User: The target is a BON domain-containing protein from Planctomycetota.

Target sequence: MQEESQSTDLCDRVQASLDRIVDISDFVCEQMSEGHVTISGRVASREESLMCGITARVIPGVSRVVNRIKARRQR

Starting nanobody, numbered sequentially: EVQLVESGGGVVQPGGSLRLSCAASGSSFSTNTMAWYRQAPGKQRELVALITPAGIPASADSVKGRFTISRVNAKDTVYLQMNSLRPEDTALYYCYMLRKVGGYELPYWGQGTLVTVSS

In silico complex, binder last:
């Protein structure tokens, strides 16, 4: 099955890499334009949210990240 | 021109240790995010660990607690210390640099160094 969106392959790679690095609830990745992704979801801490953005930036094909991952109330 | 040269791969028994090195040249190493990827035969290349210019590391769950990424900016070198190695860690390990060039970030890859974990 695929996804038929033009952004499916890039966001699939982003999700696969982030899932290996950080435990993320309700993860969504949208490709806004070539190389530009917006990521959202929930993580346990602010540090994990920041790491999600950094990790997305090192994924081949990603040139810009809008990071909307939210931290739960804990540190 | 950016060049990344990996070293330190080899054959090791399960439970053993190896330290991979990646020497970079041709860029301002200290401003770039560095990473290690690996690719096992028949599998897709996967991110193992990354380290920011500020030295903040992250690693995949499968290697967390066993692998440590570090960098020494004075040597233009990034390291991957691999402990408690398992057969499933067998792969070609690639150094990766996300190089800042003007307003862009461009990917660069090393040639890879082979790690084999077997009895």
């Amino acid at each position: 099955m695929q996804e038929e969106s033009q952004s499916t392959d890039l966001c699939d790679r982003v999700q696969a890499s982030l899932d290996r690095i950080v435990d993320i609830s309700d993860f969504v990745c949208e490709q806004m334009s070539e190389g530009h992704v917006t990521i959202s979801g929930r993580v346990a801490s602010r540090e994990e949210s920041l790491m999600c953005g950094i990790t997305a930036r090192v994924i081949p094909g990603v040139s810009r990240v809008v990071n909307r991952i939210k931290a739960r109330r804990q540190r | 021109e950016v060049q990344l040269v990996e070293s330190g791969g080899g054959v090791v028994q399960p439970g053993g240790s190896l330290r991979l090195s990646c020497a970079a040249s041709g860029s301002s190493f200290s401003t770039n995010t560095m990473a290690w990827y690996r690719q096992a035969p028949g599998k897709q290349r996967e991110l193992v660990a990354l380290i920011t210019p500020a030295g903040i590391p992250a690693s995949a769950d499968s290697v967390k607690g066993r692998f440590t990424i570090s960098r020494v900016n004075a040597k233009d070198t990034v390291y991957l210390q691999m402990n408690s190695l398992r057969p499933e860690d067998t792969a070609l390990y690639y150094c990766y640099m996300l190089r800042k060039v003007g307003g862009y970030e461009l990917p660069y890859w090393g040639q890879g160094t082979l790690v084999t974990v077997s009895s």

Expert: All structures and outcomes here come from prediction rather than measurement, so real binding may differ.

User: What does S59V do in the nanobody's CDR2?

Expert: It outperforms the starting design in silico. Serine and valine both only graze the target's Arg20 and Ile21, and the binder's Lys64 loses its hydrogen bond to the Ile21 backbone, so the contacts do not explain the gain. Val59 joins the parent sequence, the best design so far.

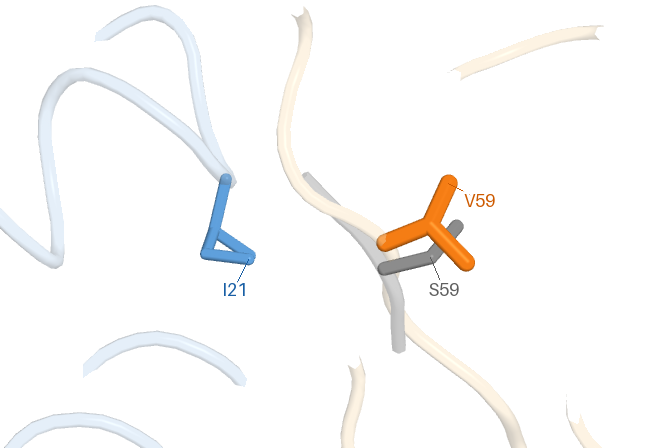
S59V near the target's Ile21, with the old side chain in gray, the new one in orange and the target in blue. The close-ups each come from a single predicted structure, whose polar contacts are dashed; the text follows the consensus of the predictions, so the two can differ.

User: What about T33R, in CDR1?

Expert: The calculation strongly disfavors it. The binder's Thr33 rests against the target's Val58, whereas the arginine variant has no reliable predicted pose. A long, charged side chain probably suits this nonpolar spot poorly, especially with the target's Arg57 nearby.

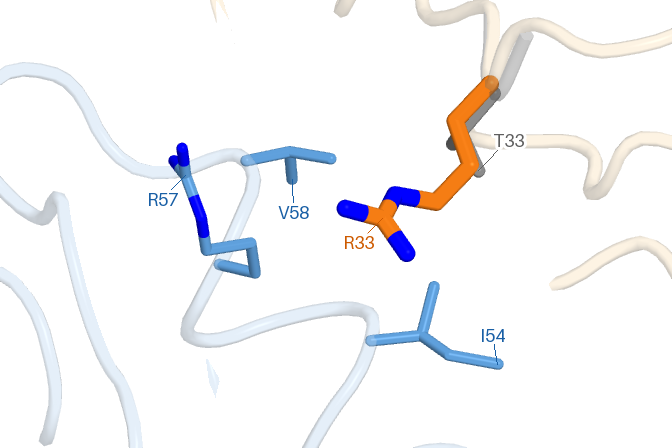
T33R laid onto the parent's pose, with the target's Ile54, Arg57 and Val58.

User: And T33I at the same position?

Expert: This variant is far more likely to bind, by the model. Isoleucine keeps the contact with the target's Val58, although the binder's Glu105 stops packing against target Arg57. It is branched like threonine but has no hydroxyl, which plausibly makes it a better partner for valine. Ile33 is carried forward.

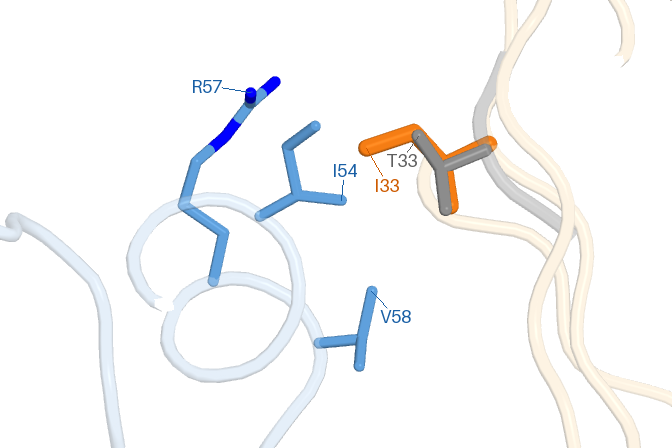
T33I beside the target's Ile54, Arg57 and Val58.

User: How does Y96R fare in CDR3?

Expert: It underperforms the parent sequence by a wide margin in silico. The binder's Tyr96 lies against the target's Val58 and hydrogen-bonds to its backbone. With arginine, the model cannot place the nanobody confidently, perhaps because a flexible, charged chain cannot stand in for the ring.

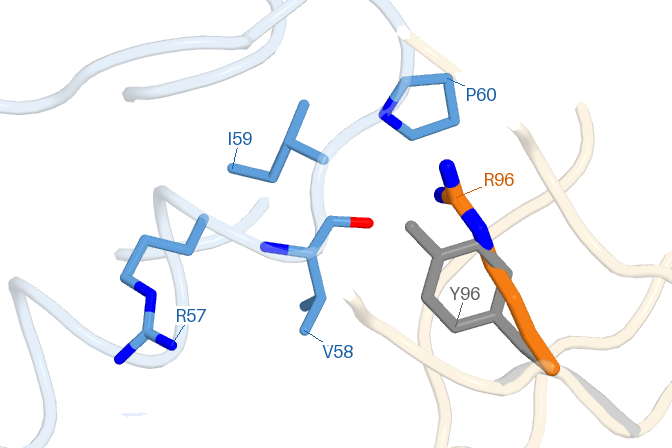
Y96R overlaid on the parent's pose, with target residues Arg57, Val58, Ile59 and Pro60.

User: What happens with L98F, further along that loop?

Expert: Binding becomes much less likely, by the model. Leu98 of the binder leans on the target's Arg57, and phenylalanine leaves no dependable pose. The rigid ring may need more room than this site offers.

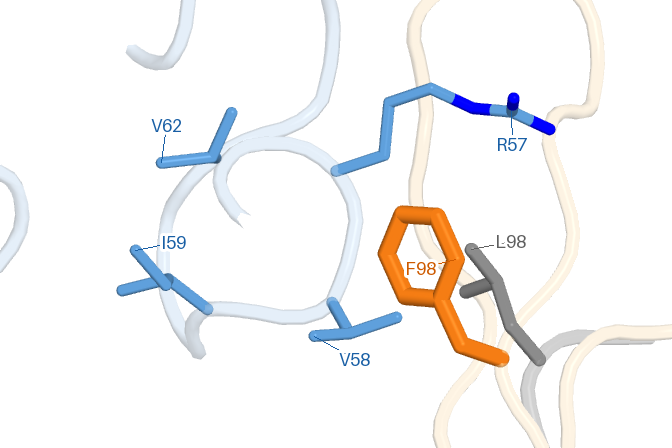
L98F laid onto the parent's pose, near the target's Arg57, Val58, Ile59 and Val62.

User: What does the model make of Y96W?

Expert: It is heavily disfavored. The pose becomes uncertain, with nothing reliable replacing the contacts between Tyr96 and the target's Val58. Aromatic character alone seems insufficient, and tyrosine's particular size and hydroxyl may both matter.

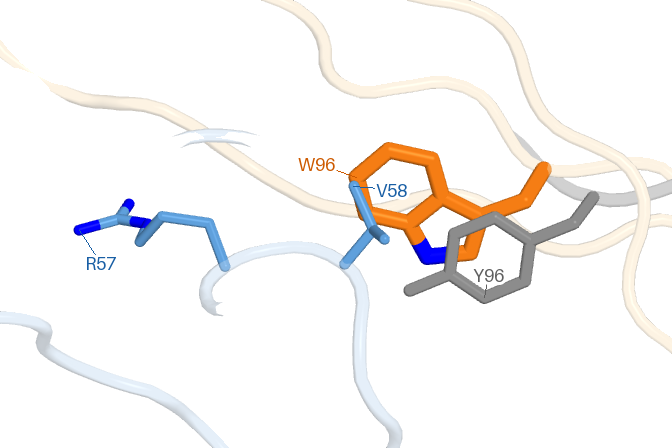
Y96W with the target's Arg57 and Val58.

User: What about the replacement L98P?

Expert: The calculation favors it, and Pro98 enters the parent sequence. Where leucine touched the target's Arg57, proline sits against Val58. The binder's Ala35, Tyr96 and Val101 gain contacts with target Val58, Pro60 and Arg57, respectively. In exchange, binder Leu50 leaves target Ile54, binder Asp61 stops packing on target Arg20, and Tyr96 loses its hydrogen bond to the Val58 backbone. A compact residue that restrains the loop may let the surfaces settle together differently.

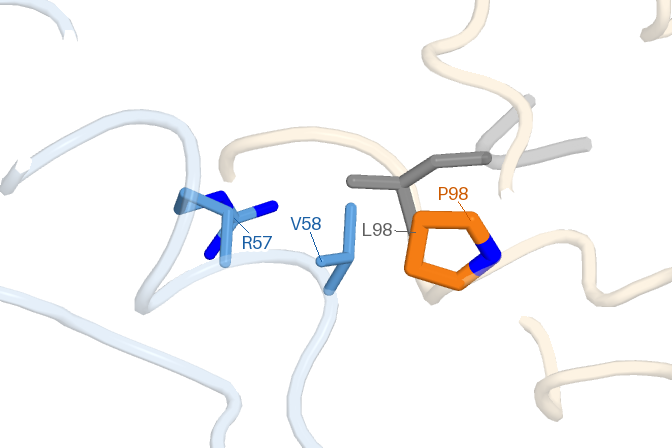
L98P next to the target's Arg57 and Val58.

User: How does L50F do in the binder's CDR2?

Expert: In silico, it falls far behind the parent sequence. Leucine touches the target's Thr55 and Val58, and phenylalanine adds Met51 and Ile54. The binder's Asp61 regains its packing on target Arg20, but binder Ala35 loses Val58. The ring may disturb the fit around Val58 even while touching more residues.

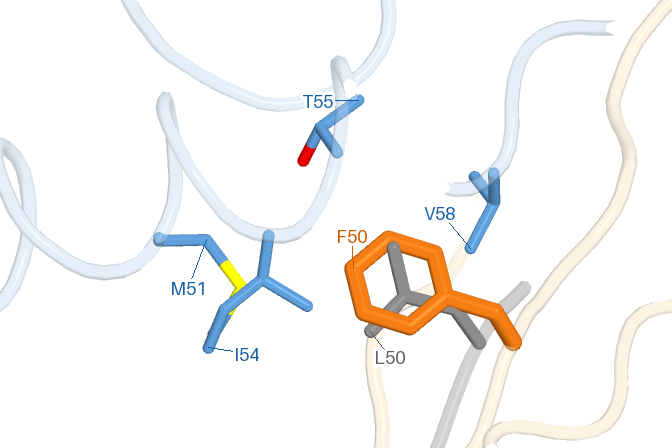
L50F among the target's Met51, Ile54, Thr55 and Val58.

User: What if V59S restores the original serine?

Expert: The reversal underperforms in silico, so Val59 stays. Either residue merely brushes the target's Arg20 and Ile21. The binder's Ser62 loses a hydrogen bond to Arg20, although a close approach between binder Arg38 and the like-charged Arg20 also disappears. The preference for valine agrees with the first step and may be indirect.

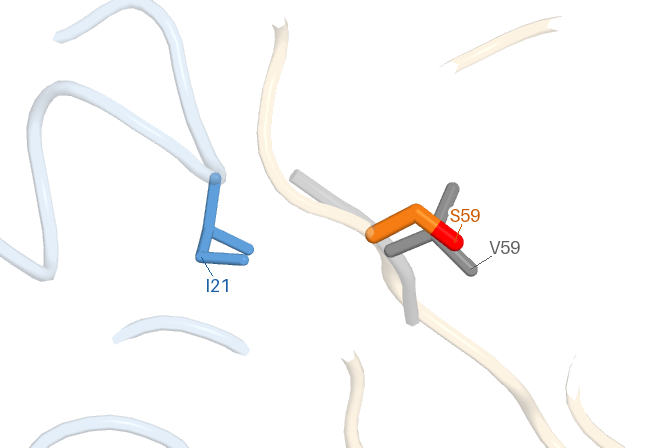
V59S near the target's Ile21.

User: What is the effect of A35F, in CDR1?

Expert: By the model, this variant is far less likely to bind. The methyl group of the binder's Ala35 meets the target's Val58, and phenylalanine gives no trustworthy pose. The ring probably takes up space that Val58 needs.

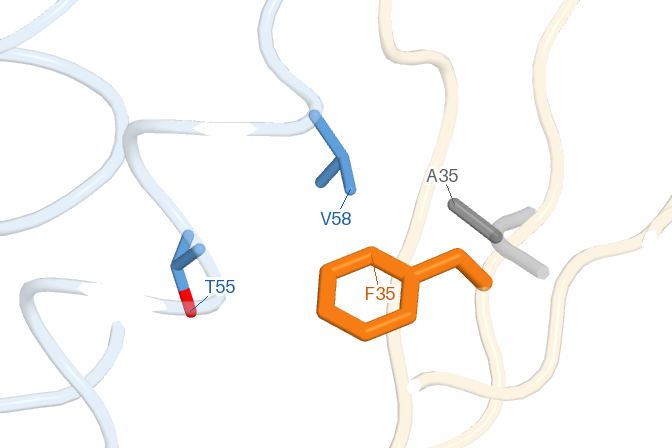
A35F with the target's Thr55 and Val58.

User: And A58G, in the binder's CDR2?

Expert: The calculation rates it about level with the parent sequence, which keeps Ala58. Alanine rests on the target's Met51, while glycine only skims Met51 and Ile21. That methyl contact appears to contribute little.

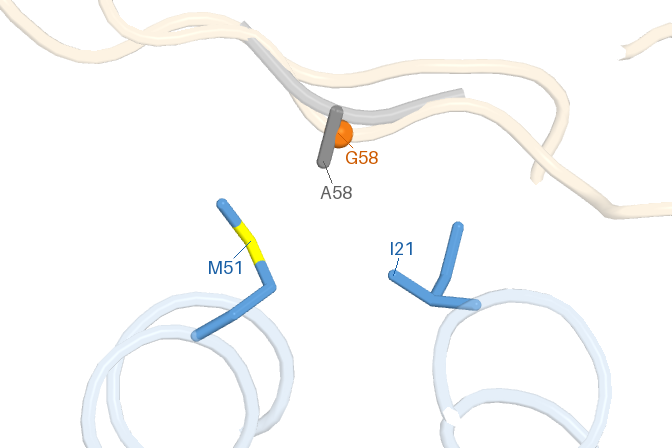
A58G near the target's Ile21 and Met51.

User: How does Y96V compare?

Expert: It underperforms badly in silico. The binder's Tyr96 now packs against both Val58 and Pro60 of the target, and valine yields no convincing pose. Though nonpolar, it is probably too short to span the two.

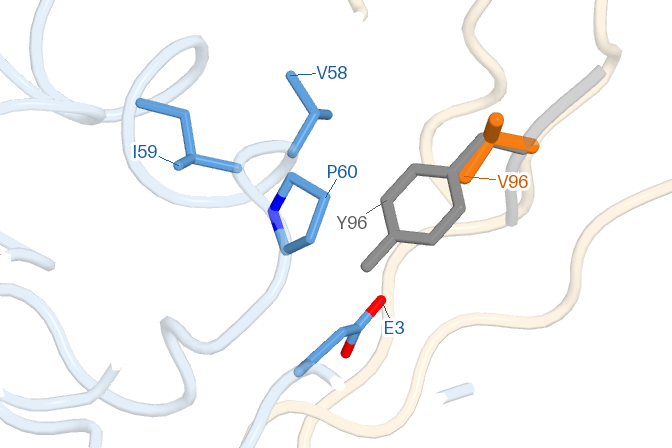
Y96V overlaid on the parent's pose, with the target's Glu3, Val58, Ile59 and Pro60.

User: What does T52Y do in CDR2?

Expert: The calculation comes down strongly against it. Thr52 of the binder sits against the target's Ile54, and with tyrosine the arrangement of the complex is uncertain. A large ring may not fit so close to the target's helix.

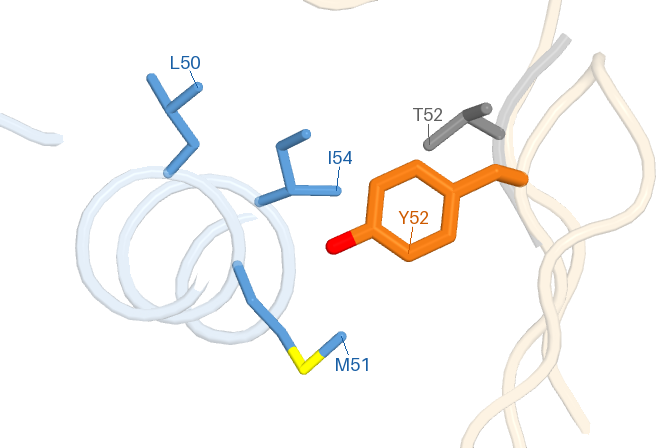
T52Y beside the target's Leu50, Met51 and Ile54.

User: What about L50I in the binder?

Expert: It is much less likely to bind, by the model. Isoleucine touches the same target residues as leucine, Thr55 and Val58, so the contacts do not account for the drop. Branching closer to the backbone may spoil the detailed fit.

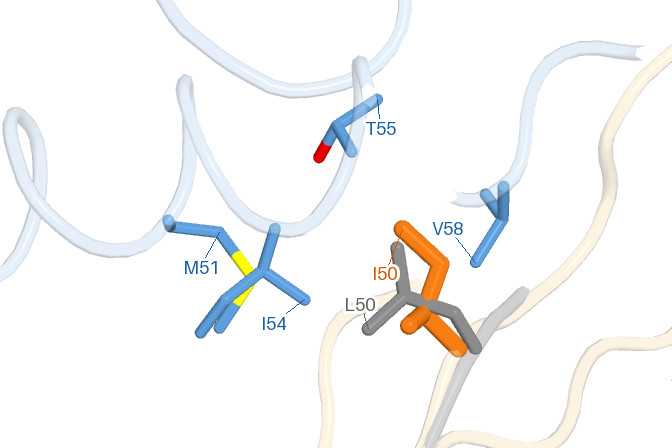
L50I with the target's Met51, Ile54, Thr55 and Val58.

User: What comes of Y96N?

Expert: This replacement is sharply disfavored by the calculation. Tyrosine's packing on the target's Val58 and Pro60 gives way to an unresolved pose. Asparagine can form hydrogen bonds but lacks a broad ring. Together with arginine, tryptophan and valine, it suggests that the site needs tyrosine's specific shape.

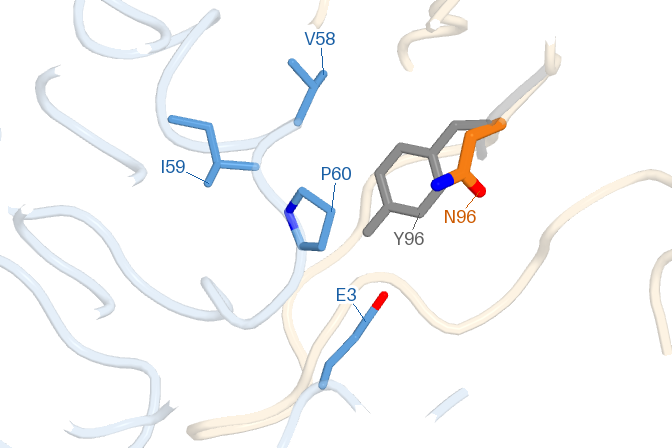
Y96N laid onto the parent's pose, with the target's Glu3, Val58, Ile59 and Pro60.

User: And L50M in the binder?

Expert: Methionine greatly underperforms leucine in silico. The model finds no firm pose to replace the one in which leucine meets the target's Thr55 and Val58. Since phenylalanine and isoleucine also fare poorly, shape seems to matter here beyond hydrophobicity.

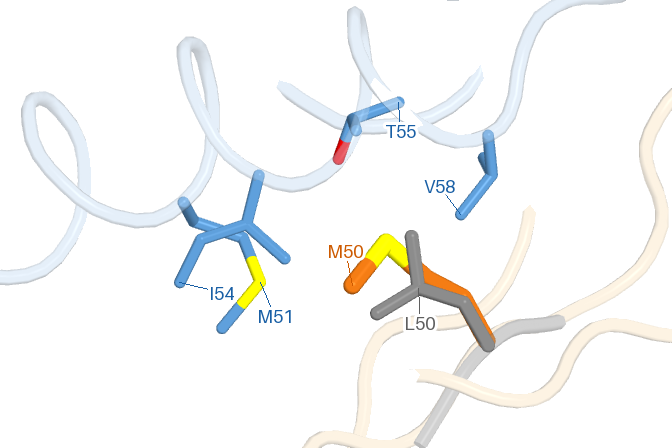
L50M among the target's Met51, Ile54, Thr55 and Val58.

User: How does R99Y fare in CDR3?

Expert: It makes little difference in silico, and the parent sequence keeps Arg99. Both residues hydrogen-bond through their backbone to the target's Arg57 and touch its Ser63, with tyrosine also reaching Val62. A bond made by the main chain can survive a new side chain, which may explain the tolerance.

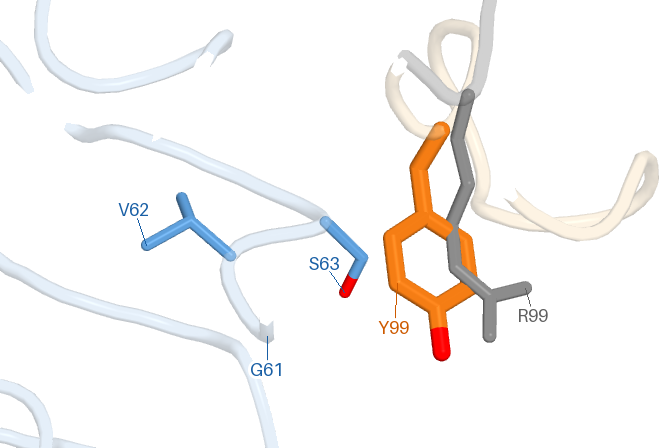
R99Y near the target's Gly61, Val62 and Ser63.

User: What happens with I56W, in CDR2?

Expert: It outperforms the parent sequence in silico, and Trp56 is kept. Isoleucine hardly reaches the target's Met51, whereas tryptophan lies across target Glu47, Leu50, Met51 and Ile54. Its broad ring plausibly covers helix surface that was left unused. In CDR3, the binder's Lys100 gains a hydrogen bond to the target's Val62 backbone and a contact with Ser63. Binder Glu105 also meets target Gly61, while binder Val101 loses target Arg57.

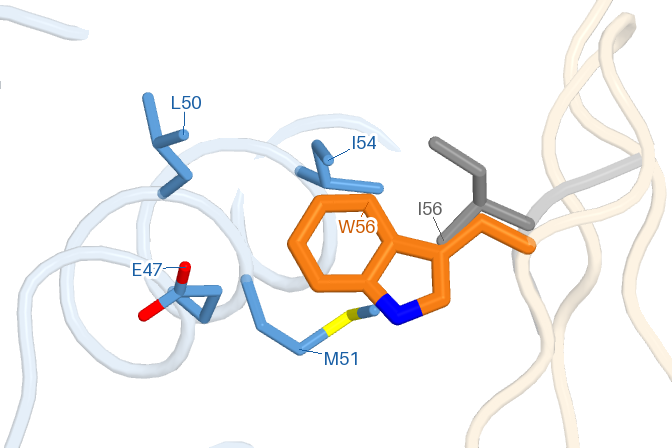
I56W with the target's Glu47, Leu50, Met51 and Ile54.

User: What about E105F, in CDR3?

Expert: The calculation disfavors it, so Glu105 stays. Glutamate touches the target's Gly61, while phenylalanine moves to Arg57 and Ser63. The binder's Lys100 loses both its hydrogen bond to the target's Val62 backbone and its contact with Ser63, suggesting that the ring displaces a useful neighbor.

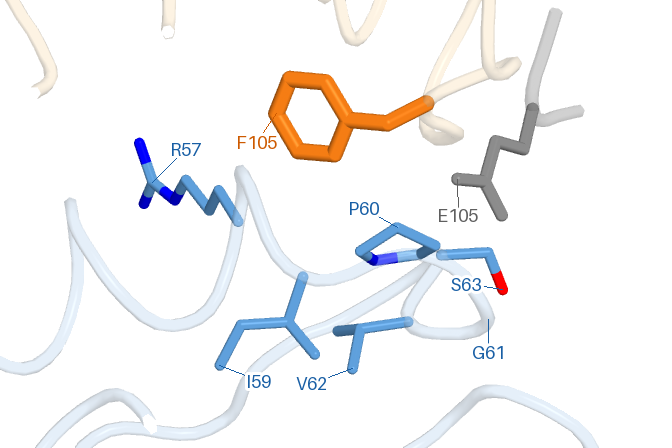
E105F beside the target's Arg57, Ile59, Pro60, Gly61, Val62 and Ser63.

User: Which design comes out best overall?

Expert: The one carrying T33I, I56W, S59V and L98P. It far outperforms the starting nanobody in silico, and its interface is predicted with confidence.

Its sequence is: EVQLVESGGGVVQPGGSLRLSCAASGSSFSTNIMAWYRQAPGKQRELVALITPAGWPAVADSVKGRFTISRVNAKDTVYLQMNSLRPEDTALYYCYMPRKVGGYELPYWGQGTLVTVSS

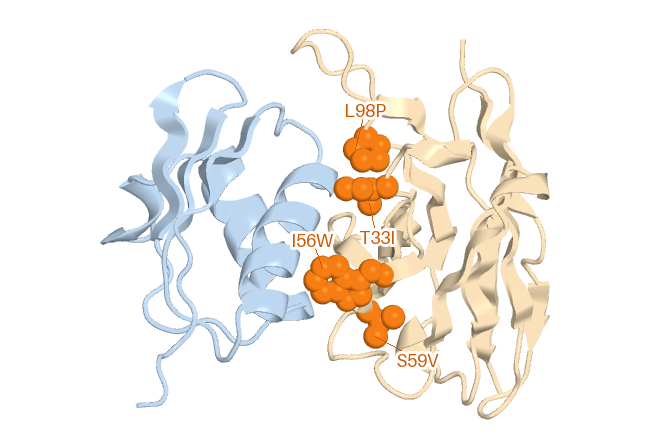
The whole final complex, with the target in pale blue, the binder in pale orange and the changed side chains as orange spheres.

User: What does this target want from a binder?

Expert: The predictions favor a close, mostly nonpolar fit around the target's Val58. On the binder, that means branched, hydrophobic Ile33, small Ala35, compact Pro98 and framework Leu47, with Tyr37 hydrogen-bonding to the Val58 backbone. Tyr96 spans target Val58 and Pro60, and binder Trp109 also rests on Pro60.

Along the target's helix from Glu47 to Thr55, the model prefers leucine at binder position 50, a small residue such as threonine at 52 and a broad tryptophan at 56. Polar contacts flank this core, though they are not probed directly. The binder's Glu46 forms a salt bridge with target Arg20, binder Leu47 and Asp61 hydrogen-bond to Arg20 through their backbones, and binder Lys100 bonds to the backbones of target Arg57 and Val62. Valine is favored over serine at binder position 59, while 58 and 99 tolerate the replacements tried.

The predictions argue against arginine at binder position 33, aromatic rings at 35, 52, 98 or 105, and replacing the binder's Leu50 or Tyr96, even with similar residues. They reward added bulk at 56, where there appears to be room, and favor preserving the fit around the target's Val58.